Q: A glutamate sits one residue from the end of the target, a BACON domain-containing protein from Chitinophaga. How does our nanobody meet it?

The target: MKLLRNYSLLALLFSLVFIGCSKDDDPKPSSSSHKVYFKAIASTGSEISVAVYGYDSKTTTASSLTGTTWTSPEIDVPAGTNAALAVVSATGANASSTLKLQVYVDGEMKDEGTSSGQVLSASVSYEF

The starting nanobody: QVQLQESGGGLVQPGGSLRLSCAASGRTFSLFGMGWFRQAPGKGREFVASISPDGDETDYTDSVKGRFTISRDNAKNTMYLQMNNLKPEDTATYYCARNVLYSVTRNDGYYQHWGQGTQVTVSS

In silico complex, binder last:
């Protein structure tokens, strides 16, 4: 197979004179690393039990949680990440019990998922 | 945020077929798993089918296996549910939903975004 060693490589050299703008290509897309955390708030009498949180396919499970509030560790999310995400499970005291799950990116609340009832499961995502 | 809209529901006789569609807004459809759920009057919402972001994995509740087929067209931002050999027990409001995780799951708590639902009625 000798096709790559062929005569056609010379044609590319004459094109280079007019390709000035391609050298000024942007740096990588504007996405940067981010600091992300999640916060769950359940109504009085509820009990948070499990959280799954992370980014893209990289998740951490926090089990044996207790209480009506939970805050994740702050995680460093690399540049190029598609989404941050979490799911939280809780048991409500009654049919009116609620659960909120929030995502914070660089200190700012970006979105919130909610659930209600005795079986509580809320989810949230944020796309970079 | 993503918005989901179902279509294709209607009235059909037992043994008939329907194809449901779920159109999703936004540019990230192909990054997320999707699912179909249904709710009959007086019952809780139940899992029907789920599909992975690339379409390579699917899961079905037992009562629809062999009759229903979930699929997706990522170029059109659309998920489908082909429903064949419909039975009166399939009568329900059908909802599409987007999974926050990059996998298949039956757990409705993993689905943050939901459509408004489309009615499927199977009666003679």
């Amino acid at each position: 197979m000798k096709l790559l060693r062929n005569y056609s490589l010379l044609a590319l050299l004459f094109s280079l004179v007019f390709i000035g703008c391609s050298k000024d290509d942007d740096p990588k897309p504007s996405s940067s690393s981010h600091k992300v955390y999640f916060k769950a708030i359940a109504s009085t009498g509820s009990e948070i039990s499990v959280a799954v949180y992370g980014y893209d396919s990289k998740t951490t499970t926090a089990s044996s949680l207790t209480g009506t509030t939970w805050t994740s560790p702050e995680i460093d999310v690399p540049a190029g990440t598609n989404a941050a995400l979490a799911v939280v499970s809780a048991t409500g005291a009654n049919a009116s019990s609620t659960l909120k799950l929030q995502v914070y990116v660089d200190g700012e609340m970006k979105d919130e998922g909610t659930s209600s009832g005795q079986v509580l499961s809320a989810s949230v995502s944020y796309e970079f | 945020q993503v918005q989901l809209q179902e279509s294709g529901g209607g009235l059909v006789q037992p043994g008939g077929s329907l194809r449901l569609s779920c159109a999703a807004s936004g540019r990230t459809f192909s990054l997320f798993g999707m699912g179909w759920f249904r709710q009959a009057p007086g019952k809780g919402r139940e899992f029907v089918a789920s599909i992975s972001p690339d379409g390579d994995e699917t899961d079905y509740t037992d009562s629809v296996k062999g009759r229903f087929t979930i699929s997706r067209d990522n170029a059109k931002n659309t998920m489908y549910l082909q429903m064949n050999n419909l039975k009166p027990e399939d009568t329900a409001t059908y909802y599409c939903a987007r999974n926050v995780l990059y996998s298949v799951t039956r757990n409705d708590g993993y689905y943050q975004h939901w459509g408004q639902g489309t009615q499927v009625t199977v009666s003679s």

A: That glutamate, E127, pairs with the binder's R98 and T28. The binder's CDR3 loop lies along the strand leading up to it, around target S123 to S125. Numbering runs sequentially along each chain, not by an antibody scheme. All structures and binding effects here are computed, and none is measured.

Q: The first candidate is Y102H+Y110K. In CDR3, Y102 rests on target D56 and L85, and Y110 on V87. Is predicted binding weaker or stronger?

A: Weaker, most likely. The pose shifts, leaving H102 grazing D56, T59 and L85, and K110 grazing S89. Binder L31 moves from target N82 to D56 and F32 reaches L85, but hydrogen bonds to S123 and D111 disappear. Lysine is probably a poor cover for the nonpolar V87, though either swap could be responsible.

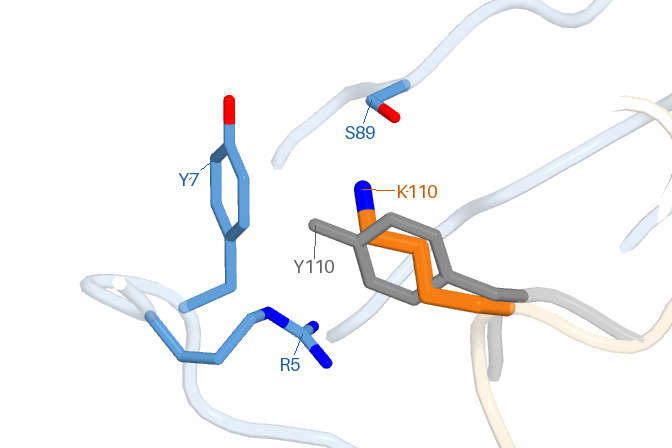
Y110K with target R5, Y7 and S89, showing the old side chain in gray, the new one in orange and target residues in blue. The close-ups each come from a single predicted structure, whose polar contacts are dashed; only those that persist from model to model count as bonds in the text.

Q: R98 in CDR3 forms a salt bridge with target E127. Is it correct that R98K outperforms the parent?

A: No, it is predicted to underperform, and no reliable pose emerges. Lysine keeps the charge, so the bridge may depend on arginine's longer reach and broad, hydrogen-bonding tip.

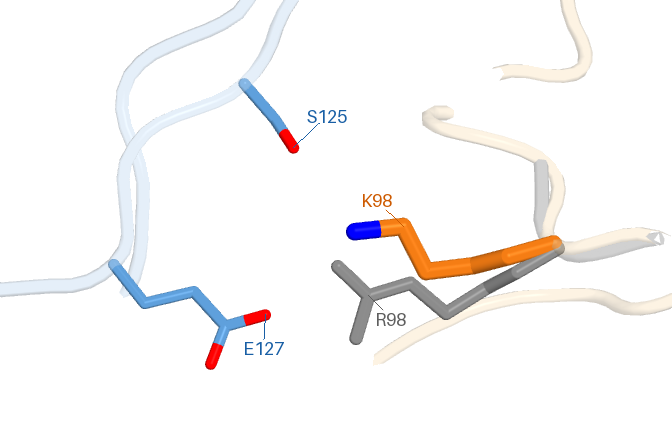
R98K with target S125 and E127.

Q: Q112 in CDR3 hydrogen-bonds to target D111, S123 and S125 and lies against S123 and V124. Would you keep Q112K or drop it?

A: Keep it; predicted binding improves greatly, making this the parent. K112 gives up the hydrogen bonds to the serines, stays against S123 and forms a salt bridge with D111. Matching that negative charge is apparently worth more than the neutral contacts it replaces.

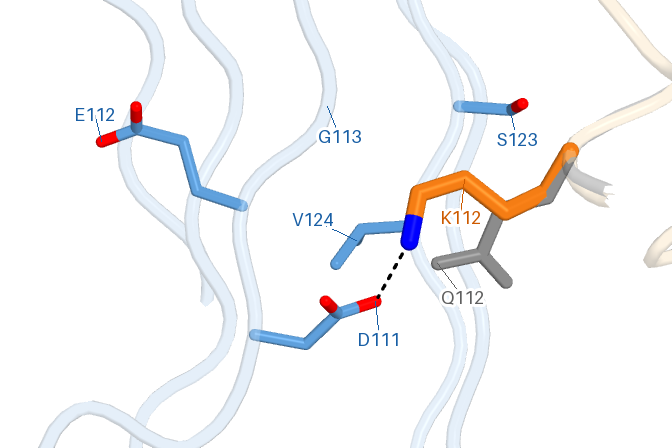
Q112K with target D111, E112, G113, S123 and V124.

Q: In CDR3, G109's backbone hydrogen-bonds to target S123, and Y110 covers V87. Should I worry that G109V+Y110W might wreck binding?

A: Yes, binding is predicted to worsen sharply, with no dependable pose. Both swaps add bulk where the loop approaches the target, so crowding is plausible, but this pair can't separate their effects.

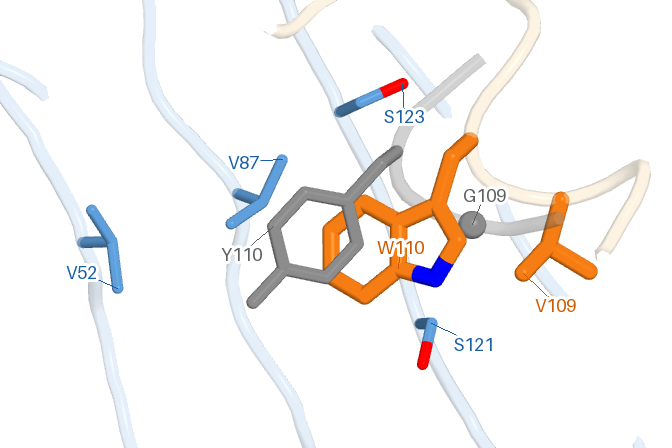
G109V+Y110W with target V52, V87, S121 and S123.

Q: V100 in CDR3 sits against target S123 and S125. Is V100L going to bind worse?

A: Yes, far worse in the prediction. L100 touches only S123 and the pose shifts. Binder R27 gains a hydrogen bond to the backbone of target K28, but Y102 loses D56 and L85. The longer leucine probably doesn't fit where valine sits snugly against the strand.

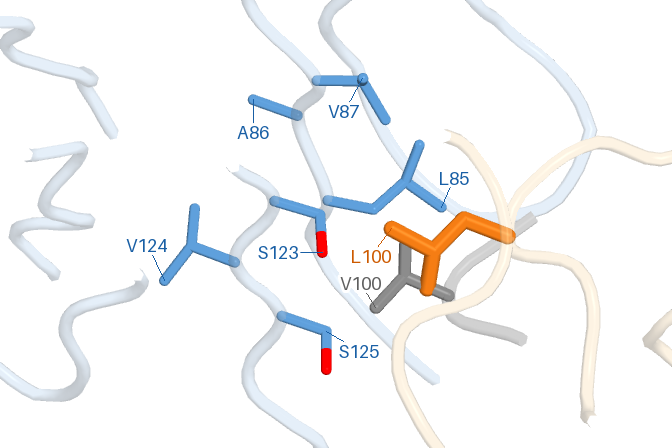
V100L with target L85, A86, V87, S123, V124 and S125.

Q: L31 in CDR1 leans on target N82, and Y110 on V87. Would L31N+Y110W bind more weakly than the parent, or more strongly?

A: More weakly, by the prediction. N31 still meets N82 and W110 still meets V87, so the contacts don't explain the loss.

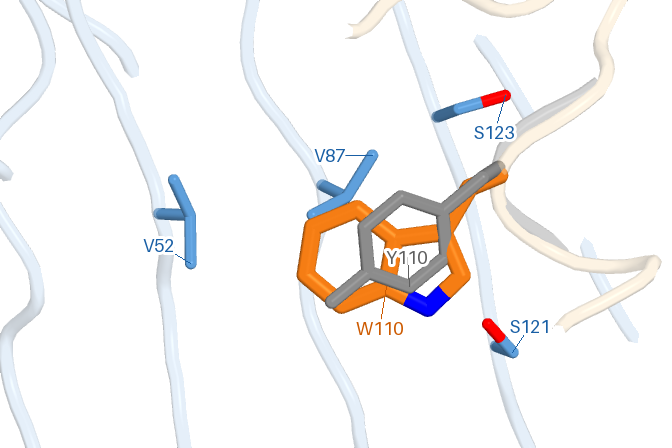
Y110W with target V52, V87, S121 and S123.

Q: Take L31T, again replacing the leucine against target N82. Is it fair to say it beats the parent?

A: No, predicted performance is on par, and the parent stays. T31 keeps the contact and adds a hydrogen bond to N82, which binder T28 now touches too. Meanwhile Y102 loses its hydrogen bond to D56 and its contact with L85. Those changes may cancel, and leucine seems dispensable here.

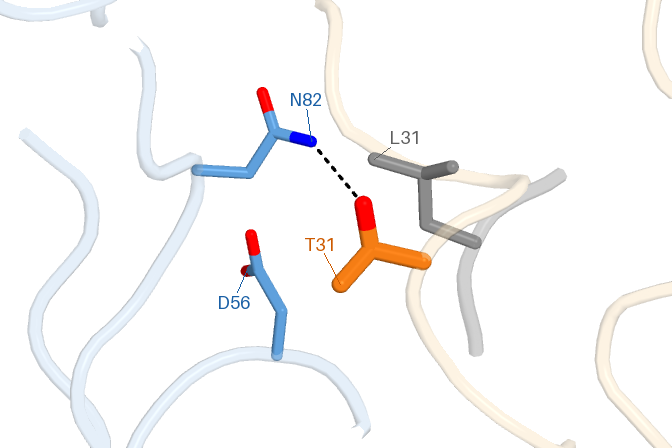
L31T with target D56 and N82.

Q: V100L+Y110W replaces the valine on target S123 and S125 and the tyrosine on V87. Keep it or drop it?

A: Drop it; predicted binding suffers badly. L100 touches S123, V124 and S125, while W110 reaches V52 as well as V87 and hydrogen-bonds to S121. However, binder T28 no longer rests on E127, and Y102 loses L85 and its hydrogen bond to D56. Extra bulk seems to buy local contacts at the expense of the fit elsewhere.

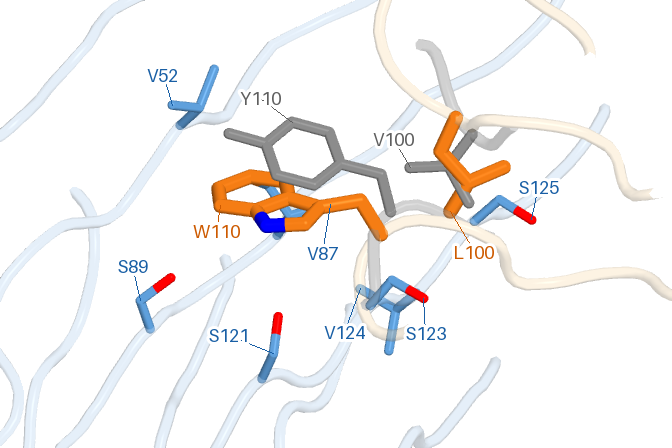
V100L+Y110W with target V52, V87, S89, S121, S123, V124 and S125.

Q: Y102 hydrogen-bonds to target D56 and lies against D56, S57 and L85. I'm worried Y102P might hurt binding. Should I be?

A: No, it is predicted to enhance binding, and it joins Q112K in the parent. P102 only brushes D56, S57 and T59, so contacts don't account for the gain. Proline restricts the backbone and may hold CDR3 in a shape that suits the target.

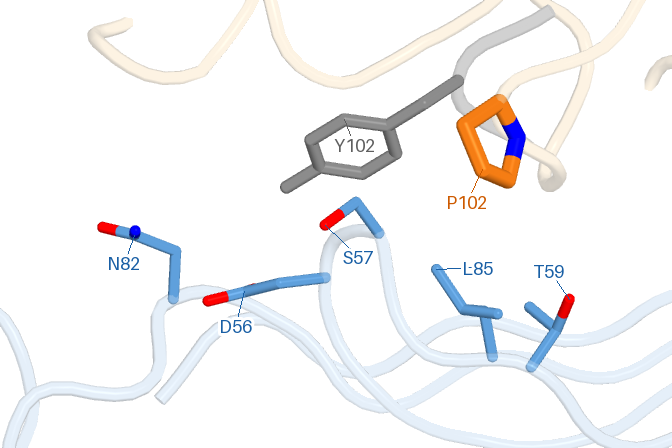
Y102P with target D56, S57, T59, N82 and L85.

Q: Is G109V alone, at the glycine whose backbone bonds to target S123, going to bind worse?

A: Yes, much worse is the prediction, and no trustworthy pose forms. Glycine has no side chain and allows backbone angles that valine resists. Either property could be what lets the loop reach S123.

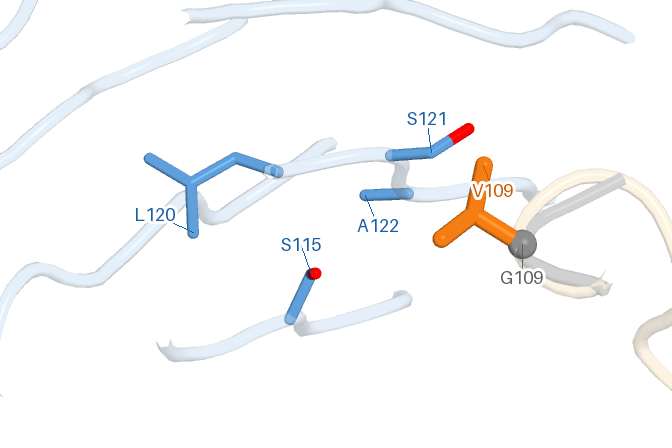
G109V with target S115, L120, S121 and A122.

Q: S103T+G109V changes that same glycine beside target S123, plus a CDR3 serine with no consistent target contact. Weaker than the parent, or stronger?

A: Far weaker, most likely, again without a reliable pose. G109V alone is enough to do this, so we learn only that S103T doesn't rescue it.

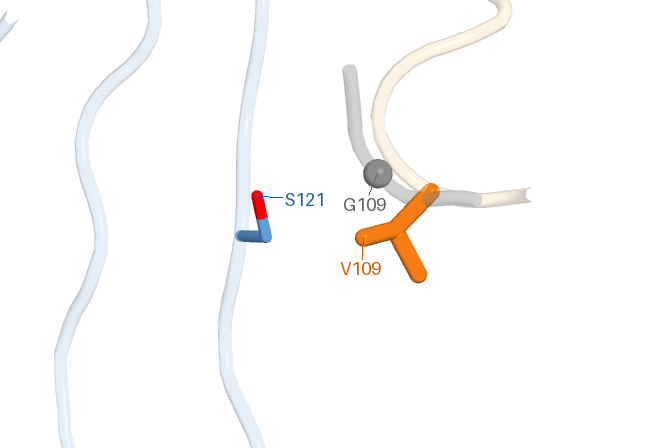
G109V with target S121.

Q: T28 in CDR1 touches target N82 and E127 and hydrogen-bonds to the latter, while P102 skims D56, S57 and T59. Does T28R+P102S outperform the parent?

A: No, it is expected to underperform. R28 forms a salt bridge with E127 and hydrogen-bonds to the backbones of N82 and F128. But binder R27 loses its hydrogen bond to N82, and S102 has no lasting contact. Losing proline's stiffness or crowding R27 could outweigh the new bridge; neither swap is isolated.

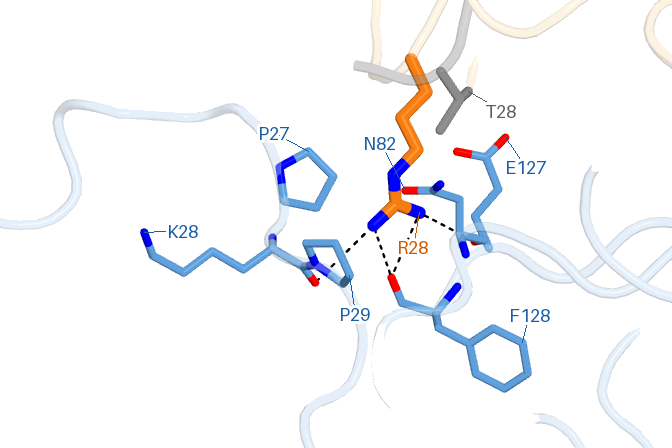
T28R with target P27, K28, P29, N82, E127 and F128.

Q: L31 rests on target N82. K112 forms a salt bridge with D111, hydrogen-bonds to E112's backbone and touches V124. Would you keep L31N+K112H?

A: Keep it; predicted binding improves, and it becomes the parent. N31 hardly reaches N82. H112 hydrogen-bonds to D111 and the backbone of S123, and nestles against both and V124. The pose shifts, bringing the binder's framework residue Q1 onto target Y126 and E127 while L101 leaves V52. Histidine's ring may suit this spot by combining hydrogen bonding with a flat packing surface, but the credit belongs to the pair.

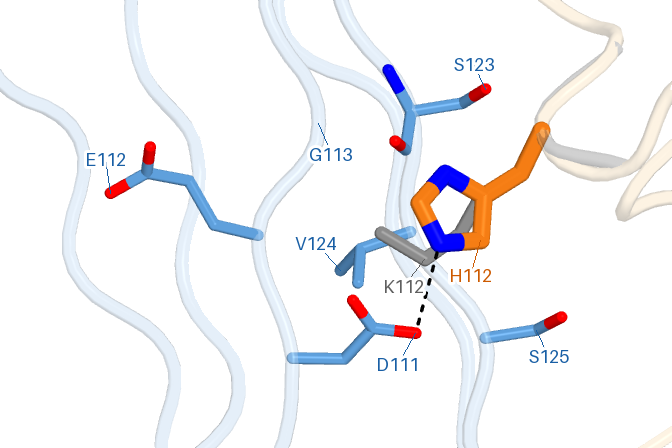
K112H with target D111, E112, G113, S123, V124 and S125.

Q: V100 now lies across target S123, V124 and S125, and G109 bonds backbone to backbone with S123. Should V100L+G109V worry me?

A: Yes, binding is predicted to fall steeply, and no credible pose remains. Each swap does harm alone in an earlier parent, and this stretch probably still has no room to spare.

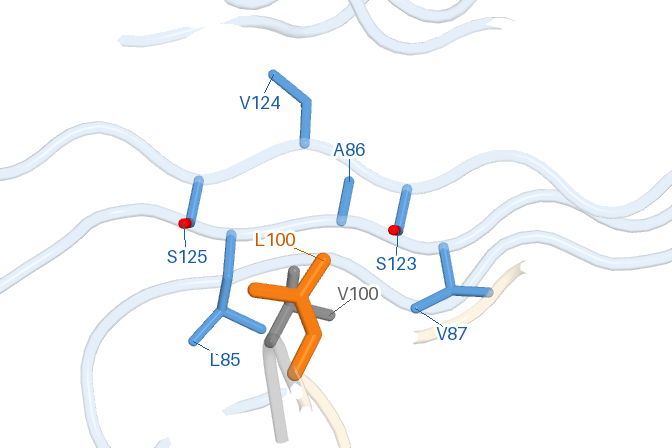
V100L with target L85, A86, V87, S123, V124 and S125.

Q: S52N+V100L pairs a CDR2 serine lacking steady target contact with the valine on S123 to S125. Will it bind worse?

A: Yes, far worse by prediction, with no settled pose. V100L is the likelier cause, given its effect alone, while S52N's contribution is unknown.

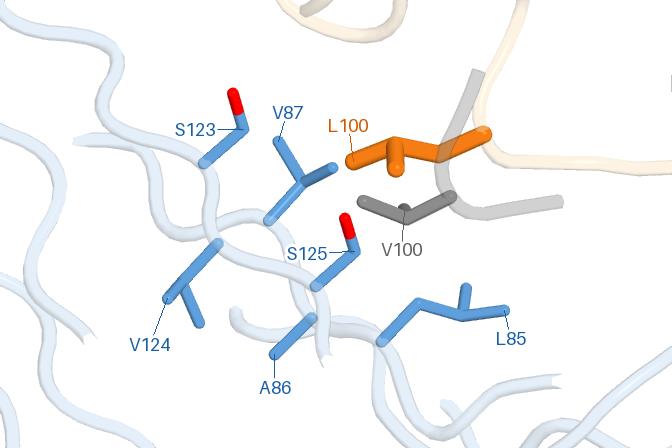
V100L with target L85, A86, V87, S123, V124 and S125.

Q: Which design comes out best overall?

A: The one carrying L31N+Y102P+Q112H. It is predicted to bind far better than the start, and its interface is modelled with confidence.

Its sequence: QVQLQESGGGLVQPGGSLRLSCAASGRTFSNFGMGWFRQAPGKGREFVASISPDGDETDYTDSVKGRFTISRDNAKNTMYLQMNNLKPEDTATYYCARNVLPSVTRNDGYYHHWGQGTQVTVSS

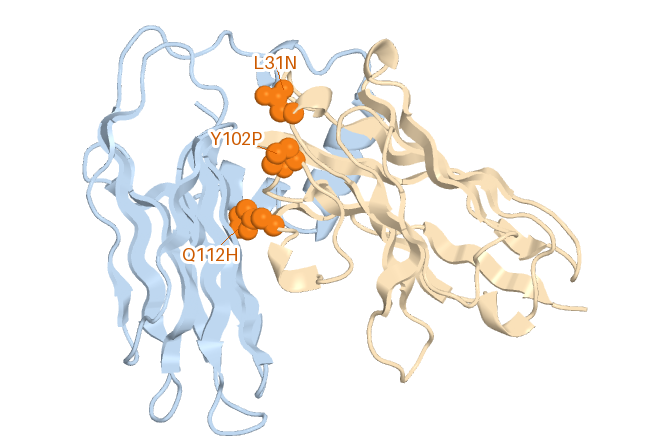
The final complex, with the target in pale blue, the binder in pale orange and side chains that differ from the start as orange spheres.

Q: So what does this target want from a binder?

A: The predictions favor a close fit along the strand from target S123 to E127. On the binder, that means glycine at 109 for backbone bonding to S123, a compact valine at 100, and arginine at 98 for E127. Position 112 wants a partner for target D111: lysine does much better than glutamine, and histidine, alongside N31, better still.

Proline is favored at binder 102 despite making little contact, and 31 can be polar. Binder Y110 and L101 cover target V87, while R27 and T28 hold the area around N82 and the chain's end, with Q1 beside Y126 and E127.

The predictions argue against valine at 109, leucine at 100 and lysine at 98. Replacing Y110 also fares poorly, though only ever in combination with other swaps. Added contacts are an unreliable guide here, because a larger side chain can gain partners while the modelled binding gets worse.